A helical minibinder against an OmpH family outer membrane protein

The target is an OmpH family protein from the Bacteroidota/Chlorobiota group: MINNVMKTFLLSLLLVMASLTAYAQSSIGIMNPQEVLAELPETQAVEQQLQQFVAERQADFETRYTTWVQDVTTFQESVAEGVLTPQAQEQEEQRLTQLQVELESLEQQFQADLQNRRAQLLNPILERMNLAMEQVAQDQNLSLVINKATAAGDPIIYFASNNAIDITEAVVAQMNSSNETSNEGQNE

The starting binder has 90 residues: MDADSRAFRRFQSEFFLRVFLDPLLEKMMKIMRRLRERMEELKERMKKNNGGGGFGSADDMMAFFQLRRQYRRFNQQYRELLRLQREARR

In silico complex, binder last:
């Protein structure tokens, strides 16, 4: 009689106390974006597309570079042998300078185009990762998520106790699950 | 008199070329040749690693361009030395 009322009250109090302790703790998440990217299939596809982008642009550059290397080597041998008139030497120097300027222009354009292409390919993945991280953080009631390391791999966090929740694997799982759903809708 | 003055100027030009300019040009050409060899070695390594597809990854291409920038700095000095050599031969 009293024991049943006591048991119900104790179970209710235990439930309330368990709820209060969970509610009182603010949990901090940590995530390693490099580990997330490394485990995604689309990151490998980005690398392959960047390799294709390089391959598409390299033929003209490689031709000009090969000509430049050959001609500079021949020119310096001629200078060392003393077989050029001053006028011939000056003319060849001017020609090789122009070829080097053309190579430099191609190099600068390539660096800019490659940086833009990398951003174009990576930005959708980074947006998906951010959304997945927000969803996992909400699902686990995290107040804050901090990068474990920079994009370059430099550590930001040197120590995290068991109270810090590493959500890296959960974010990977979330992103791969969404990816699989999208692929199943294709070509059916 | 004029023959003696021309002989003295010729001696000064030949001394400058032989003692200072030619050894410096030779050293610069050695350094530049070594840089070209490193560029070729990097290019061949990138081809090998990427199945013969040229320069390979974007990171390898950036490393190659860094060698080219180093070469450019030496080439600027080399061009000035070539200018001095032309003037000394006149």
């Amino acid at each position: 009689m009293i024991n049943n009322v006591m048991k119900t009250f104790l179970l209710s109090l235990l439930l309330v106390m368990a709820s209060l302790t969970a509610y009182a703790q603010s949990s901090i998440g940590i995530m390693n974006p490099q580990e997330v990217l490394a485990e995604l299939p689309e990151t490998q596809a980005v690398e392959q597309q960047l390799q294709q982008f390089v391959a598409e642009r390299q033929a003209d550059f490689e031709t000009r570079y090969t000509t430049w290397v050959q001609d500079v080597t021949t020119f310096q041998e001629s200078v060392a042998e003393g077989v050029l008139t001053p006028q011939a030497q000056e003319q060849e120097e001017q020609r090789l300078t122009q070829l080097q300027v053309e190579l430099e222009s191609l190099e600068q354009q390539f660096q800019a185009d490659l940086q833009n292409r990398r951003a174009q390919l990576l930005n959708p993945i980074l947006e998906r990762m951010n959304l997945a991280m927000e969803q996992v953080a909400q699902d686990q009631n995290l107040s804050l998520v901090i990068n474990k390391a920079t994009a370059a791999g430099d550590p930001i966090i040197y120590f995290a106790s068991n109270n810090a929740i590493d959500i890296t694997e959960a974010v990977v799982a979330q992103m791969n699950s969404s990816n699989e759903t999208s692929n199943e809708g294709q070509n059916e | 008199m004029d023959a003696d003055s021309r002989a003295f100027r010729r001696f000064q030009s030949e001394f400058f070329l032989r003692v200072f300019l030619d050894p410096l040009l030779e050293k610069m050409m050695k350094i530049m040749r070594r840089l070209r060899e490193r560029m070729e070695e990097l290019k061949e390594r990138m081809k090998k690693n990427n199945g013969g597809g040229g320069f390979g990854s974007a990171d390898d291409m950036m490393a190659f361009f860094q060698l080219r920038r180093q070469y450019r700095r030496f080439n600027q000095q080399y061009r000035e030395l070539l200018r001095l050599q032309r003037e000394a031969r006149r």

The site is a long helical surface of the target, where aromatic Phe61, Tyr65, Trp68, Phe75 and Phe110 lie among glutamines and acidic residues such as Glu62, Glu93 and Glu107. The binder meets it with two helices joined by a loop. All structures and binding effects described here are predictions, not experimental observations. Each mutant is made from the best design so far, called the reference, and compared with it.

The first change, Arg86→Asn, is expected to hurt badly. Near the end of the binder's second helix, the arginine rests against target Glu90 and forms a salt bridge with Glu93. Asparagine is shorter and uncharged, so it may lose that pairing, but the mutant cannot be placed reliably on the target.

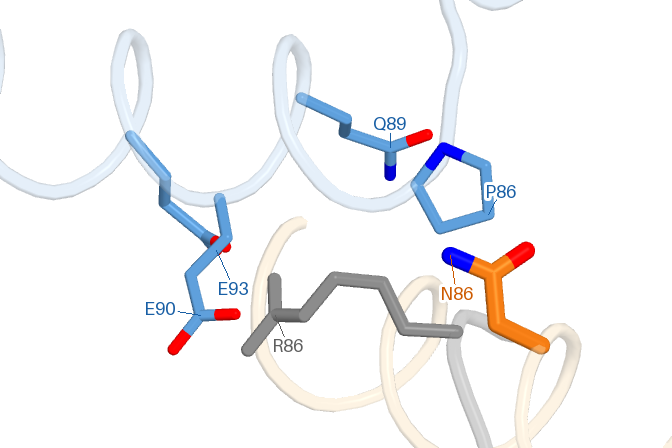
Arg86→Asn, with the old side chain in gray, the new one in orange, and target Pro86, Gln89, Glu90 and Glu93 in blue. These views use one predicted model apiece and draw its polar contacts as dashes; some don't hold up in repeat predictions, and the text doesn't count them.

With Arg68→His, computed binding goes up. Midway along the second helix, arginine touches target Tyr65 and Leu103 and pairs with Glu107, whereas histidine keeps only Tyr65. The binder also shifts, and its first helix gains contacts with target Thr66 and Val69 while losing some with Tyr65. The compact ring may permit a better overall seating. This mutant becomes the reference.

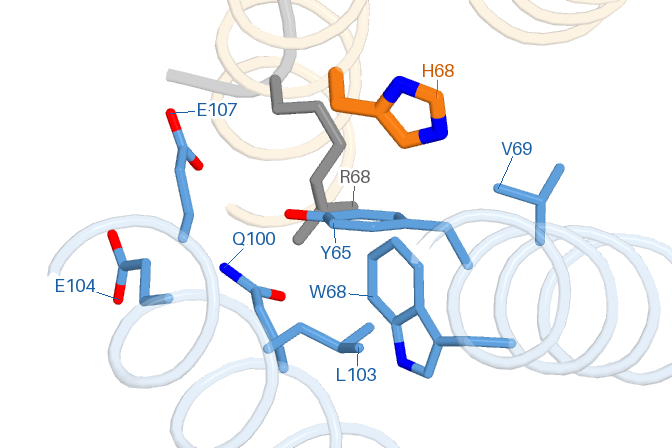
Arg68→His among target residues including Tyr65, Leu103 and Glu107.

Tyr71→Trp gives a much poorer predicted binder. The tyrosine, a turn further along, fits against target Trp68, Val69 and Val72. No dependable arrangement emerges with tryptophan, which suggests that its double ring is too bulky for this hydrophobic patch.

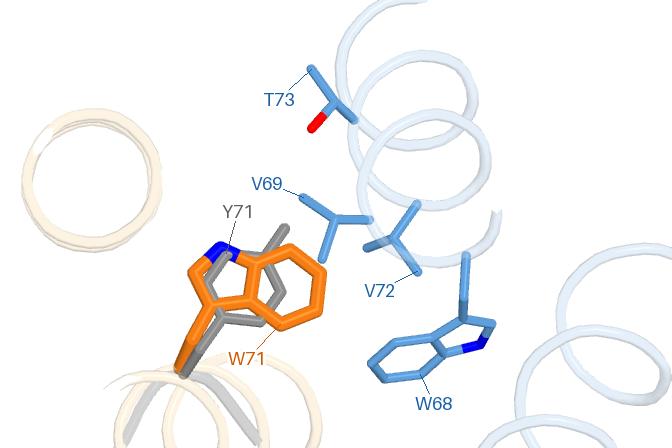
Tyr71→Trp with target Trp68, Val69, Val72 and Thr73.

Lys43→Arg leaves computed binding about level. This first-helix position stays positive and trades a hydrogen bond to target Thr66 for contact with Glu62, apparently an even exchange. The reference keeps lysine.

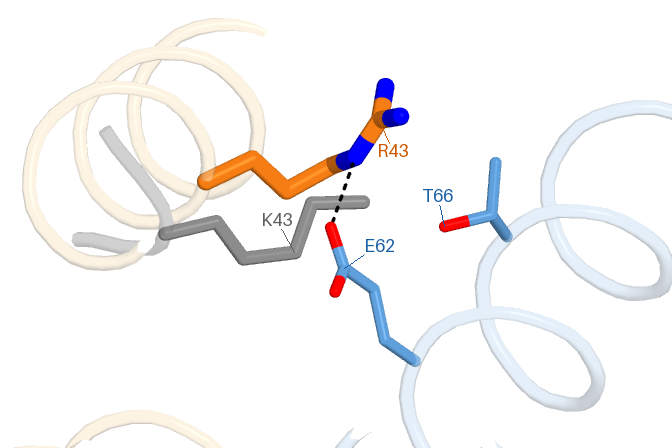
Lys43→Arg with target Glu62 and Thr66.

Computed binding goes down sharply with Phe65→Lys. The phenylalanine projects from the second helix among target Phe61, Glu107, Phe110 and Gln111. The mutant's position is uncertain, but a flexible, charged chain is probably a poor substitute for a ring beside two aromatic partners, even with a glutamate nearby.

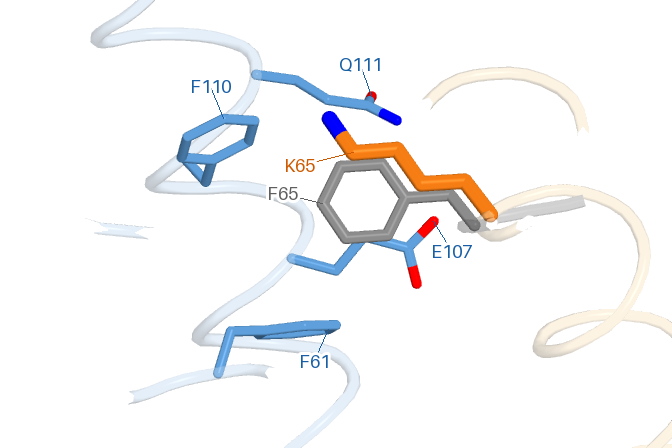
Phe65→Lys, overlaid on the reference pose, with target Phe61, Glu107, Phe110 and Gln111.

Together, Phe55→Leu, Phe65→Lys, His68→Leu and Arg86→Ser are expected to hurt greatly. In the reference, binder Phe55 only grazes target Gln51, His68 meets target Tyr65, and Arg86 pairs with target Glu93. The mutant yields no trustworthy complex. Lysine at position 65 could account for the loss alone, so the other changes cannot be judged.

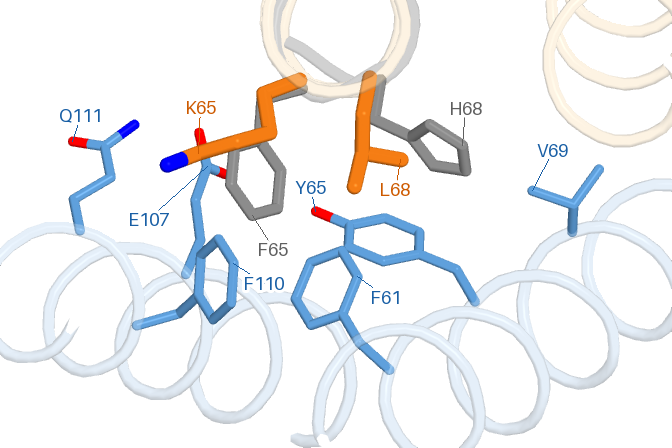
Phe65→Lys and His68→Leu, overlaid on the reference pose, near target Phe61, Tyr65, Glu107 and Phe110.

Arg86→Val is expected to make little difference, and is not kept. The salt bridge to target Glu93 gives way to hydrophobic contact with Val79, while the first helix loses some packing. The bridge thus appears replaceable in this reference, and its loss may not fully explain the asparagine result.

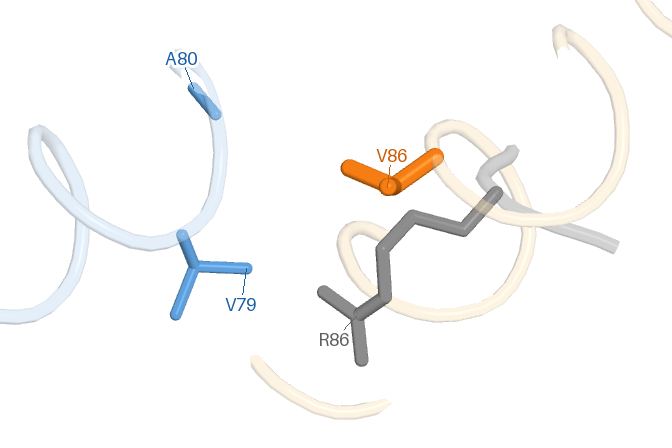
Arg86→Val, with the reference binder overlaid on the new pose, beside target Val79 and Ala80.

The mutant combining Lys43→Arg, Ser57→Met, Tyr78→Phe and Leu82→Ala is a better predicted binder. Arg43 now forms a salt bridge with target Glu62. Early in the second helix, Met57 lies against target Gln51, Val54 and Ala55, a surface that serine hardly reaches, and nearby binder Gly54 gains hydrogen bonds to target Glu47. Further along, Phe78 keeps target Phe75 and Gln76 and adds Val79, while position 82 trades target Phe75 for Val79. Closer fit toward both ends of the helix may be responsible, though no single change can be credited. All four enter the reference.

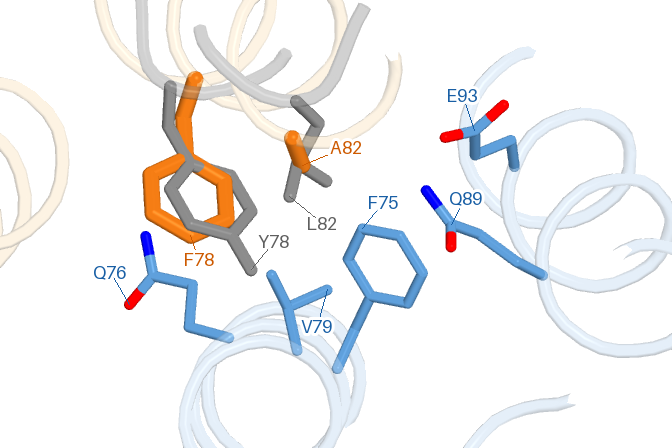
Tyr78→Phe and Leu82→Ala with target Phe75, Gln76, Val79, Gln89 and Glu93.

Phe64→Ile is expected to help. The phenylalanine leans on target Phe61 and Tyr65, whereas isoleucine makes no lasting target contact. Binder His68, however, gains contact with target Phe61 and Glu107, and binder Arg36 with target Thr73. Removing the ring may let its neighbors settle more closely. The change is carried forward.

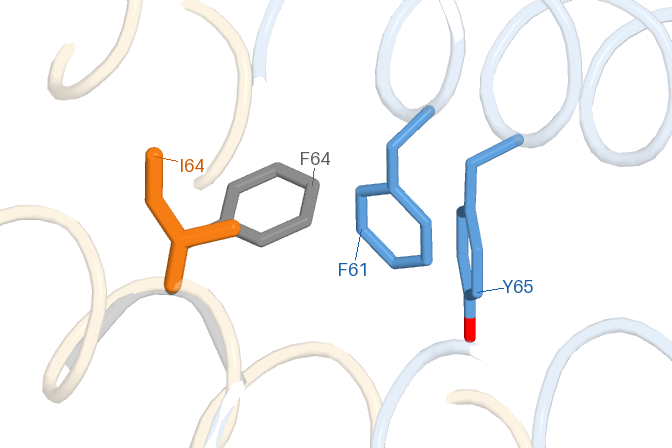
Phe64→Ile with target Phe61 and Tyr65.

Computed binding is essentially unchanged by Arg89→Gln. At the tip of the second helix, arginine only brushes target Gly82, and glutamine finds no steady partner. Binder Arg86 and Arg90 lose their salt bridges to target Glu90, suggesting that these contribute little. The reference stands.

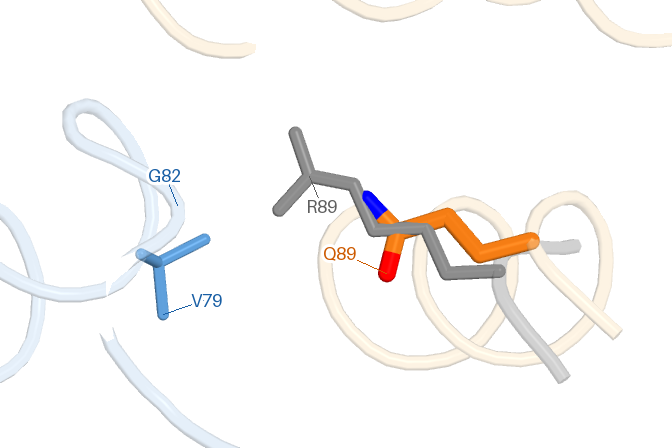
Arg89→Gln with target Val79 and Gly82.

Arg36→Ser, Asp59→Glu, Met62→Leu and Tyr71→Arg make a far poorer predicted binder. Serine loses the arginine's hold on target Val69 and Thr73, glutamate fails to keep the salt bridge to target Arg118, and leucine no longer reaches target Gln115. Arg71 meets target Tyr65 and Val69 but gives up Trp68 and Val72. Any of these losses could contribute.

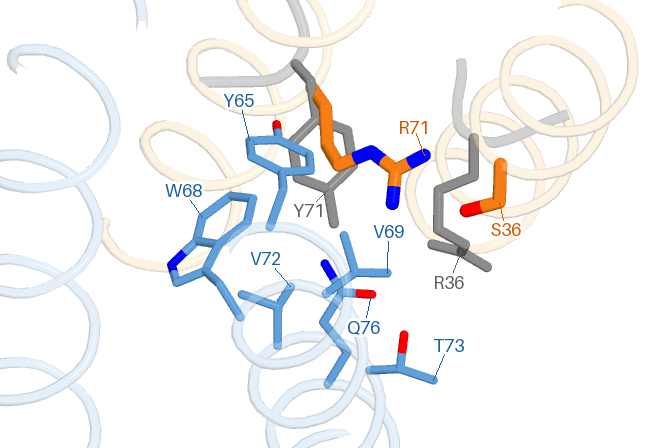
Tyr71→Arg and Arg36→Ser near target Tyr65, Trp68, Val69, Val72 and Thr73.

With Asn50→Arg, Gly52→Ala, Phe55→Val and His68→Ala, computed binding goes down steeply. In the current reference, binder Phe55 nestles among target Thr43, Val46, Glu47, Leu50, Arg118 and Leu122, and the smaller valine holds none of them. Ala68 retains target Tyr65 but loses Phe61 and a hydrogen bond to Glu107. In the loop, Arg50 gains a hydrogen bond to target Gln58, while Ala52 has no stable partner. Lost packing is a plausible cause, although the changes are not separated.

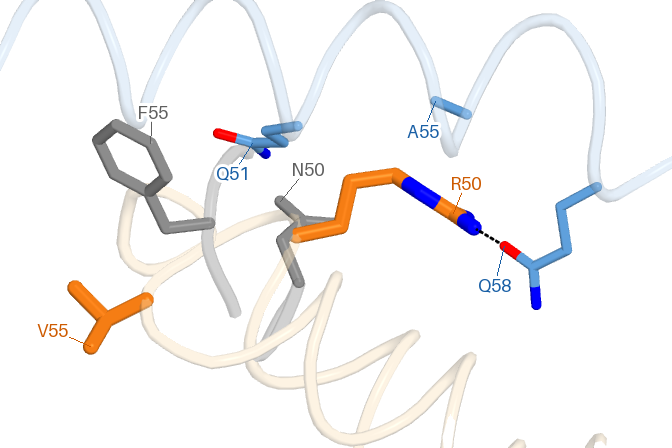
Phe55→Val and Asn50→Arg, with the reference binder overlaid on the new pose, near target Gln51, Ala55 and Gln58.

Phe78→Tyr gives a comparable predicted binder, and phenylalanine stays. Both rings lie against target Phe75 and Gln76, though tyrosine misses Val79. The hydroxyl seems to matter little, so this position probably did not drive the earlier four-change gain.

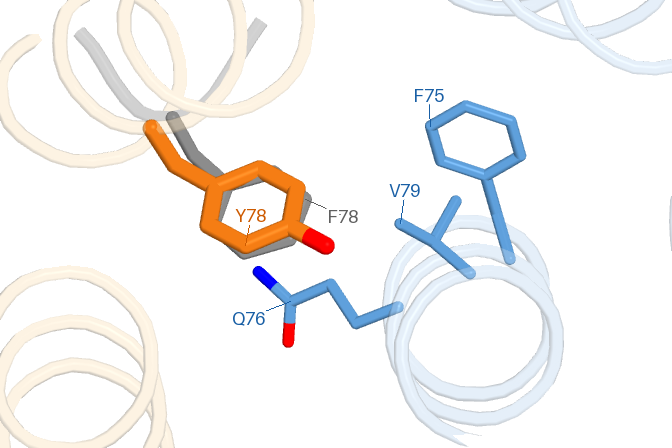
Phe78→Tyr with target Phe75, Gln76 and Val79.

The combination of Met62→Asn, Asn75→Trp, Arg86→His and Arg90→Ile is expected to hurt severely. Tryptophan exchanges a hydrogen bond to target Gln100 for broad contact that includes Trp68, Val72, Phe75 and Leu96. Meanwhile, Asn62 loses nearly all the methionine's packing against target Gln111, Leu114 and Gln115, and both arginines' salt bridges disappear. The added contact does not rescue the mutant, though the tryptophan's own effect is unknown.

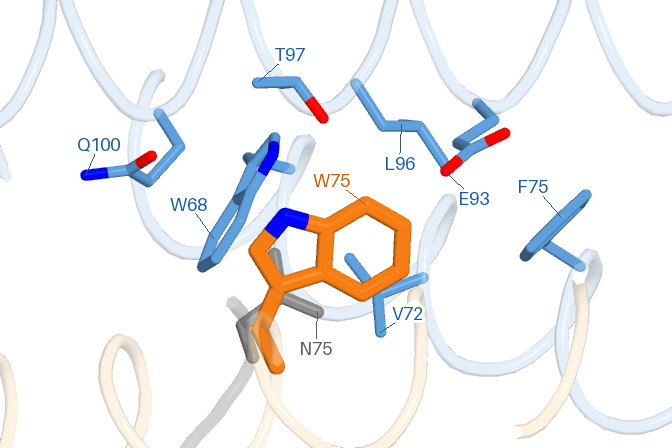
Asn75→Trp near target Trp68, Val72, Phe75, Leu96 and Gln100.

Arg69→Glu is expected neither to help nor to hurt, and is not adopted. This second-helix arginine donates a hydrogen bond to target Gln111, while glutamate makes no persistent contact. Tolerance of a charge reversal suggests a peripheral role.

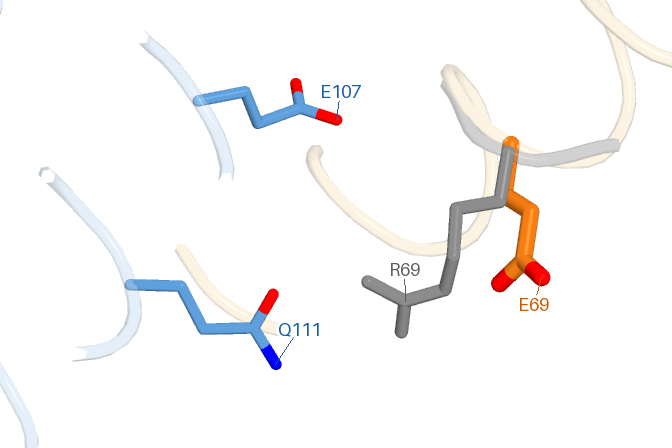
Arg69→Glu with target Glu107 and Gln111.

The best design carries Lys43→Arg, Ser57→Met, Phe64→Ile, Arg68→His, Tyr78→Phe and Leu82→Ala. It is a far better predicted binder than the start, with a confidently modelled interface. Its sequence is: MDADSRAFRRFQSEFFLRVFLDPLLEKMMKIMRRLRERMEELRERMKKNNGGGGFGMADDMMAIFQLHRQYRRFNQQFRELARLQREARR

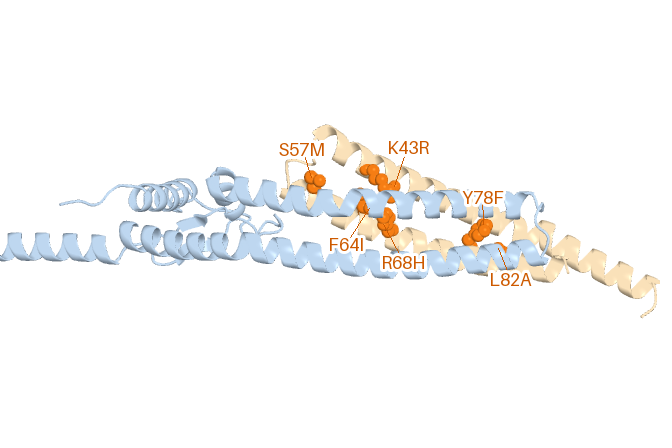
The final complex, with the target in pale blue, the binder in pale orange and the changed side chains as orange spheres.

Against this target, the predictions favor a long helix bearing well-fitted nonpolar side chains. The clearest cases are binder Phe65, against target Phe61 and Phe110, and binder Tyr71, against target Trp68, Val69 and Val72. Binder Phe55, Met57 and Met62 extend the packing at one end and Ala82 at the other, although their support comes only from combined changes. Position 78 accepts either phenylalanine or tyrosine. In the middle, smaller residues are preferred at two positions: isoleucine over phenylalanine at 64, and histidine over arginine at 68. From the first helix, Arg36 and Arg43 add polar links to target Thr73 and Glu62.

The predictions disfavor lysine at binder position 65, tryptophan at 71 and asparagine at 86. Arginine is individually dispensable at 69, 86 and 89, given a suitable replacement, so preserving the aromatic fit appears to matter more for computed binding than keeping every polar contact at the rim.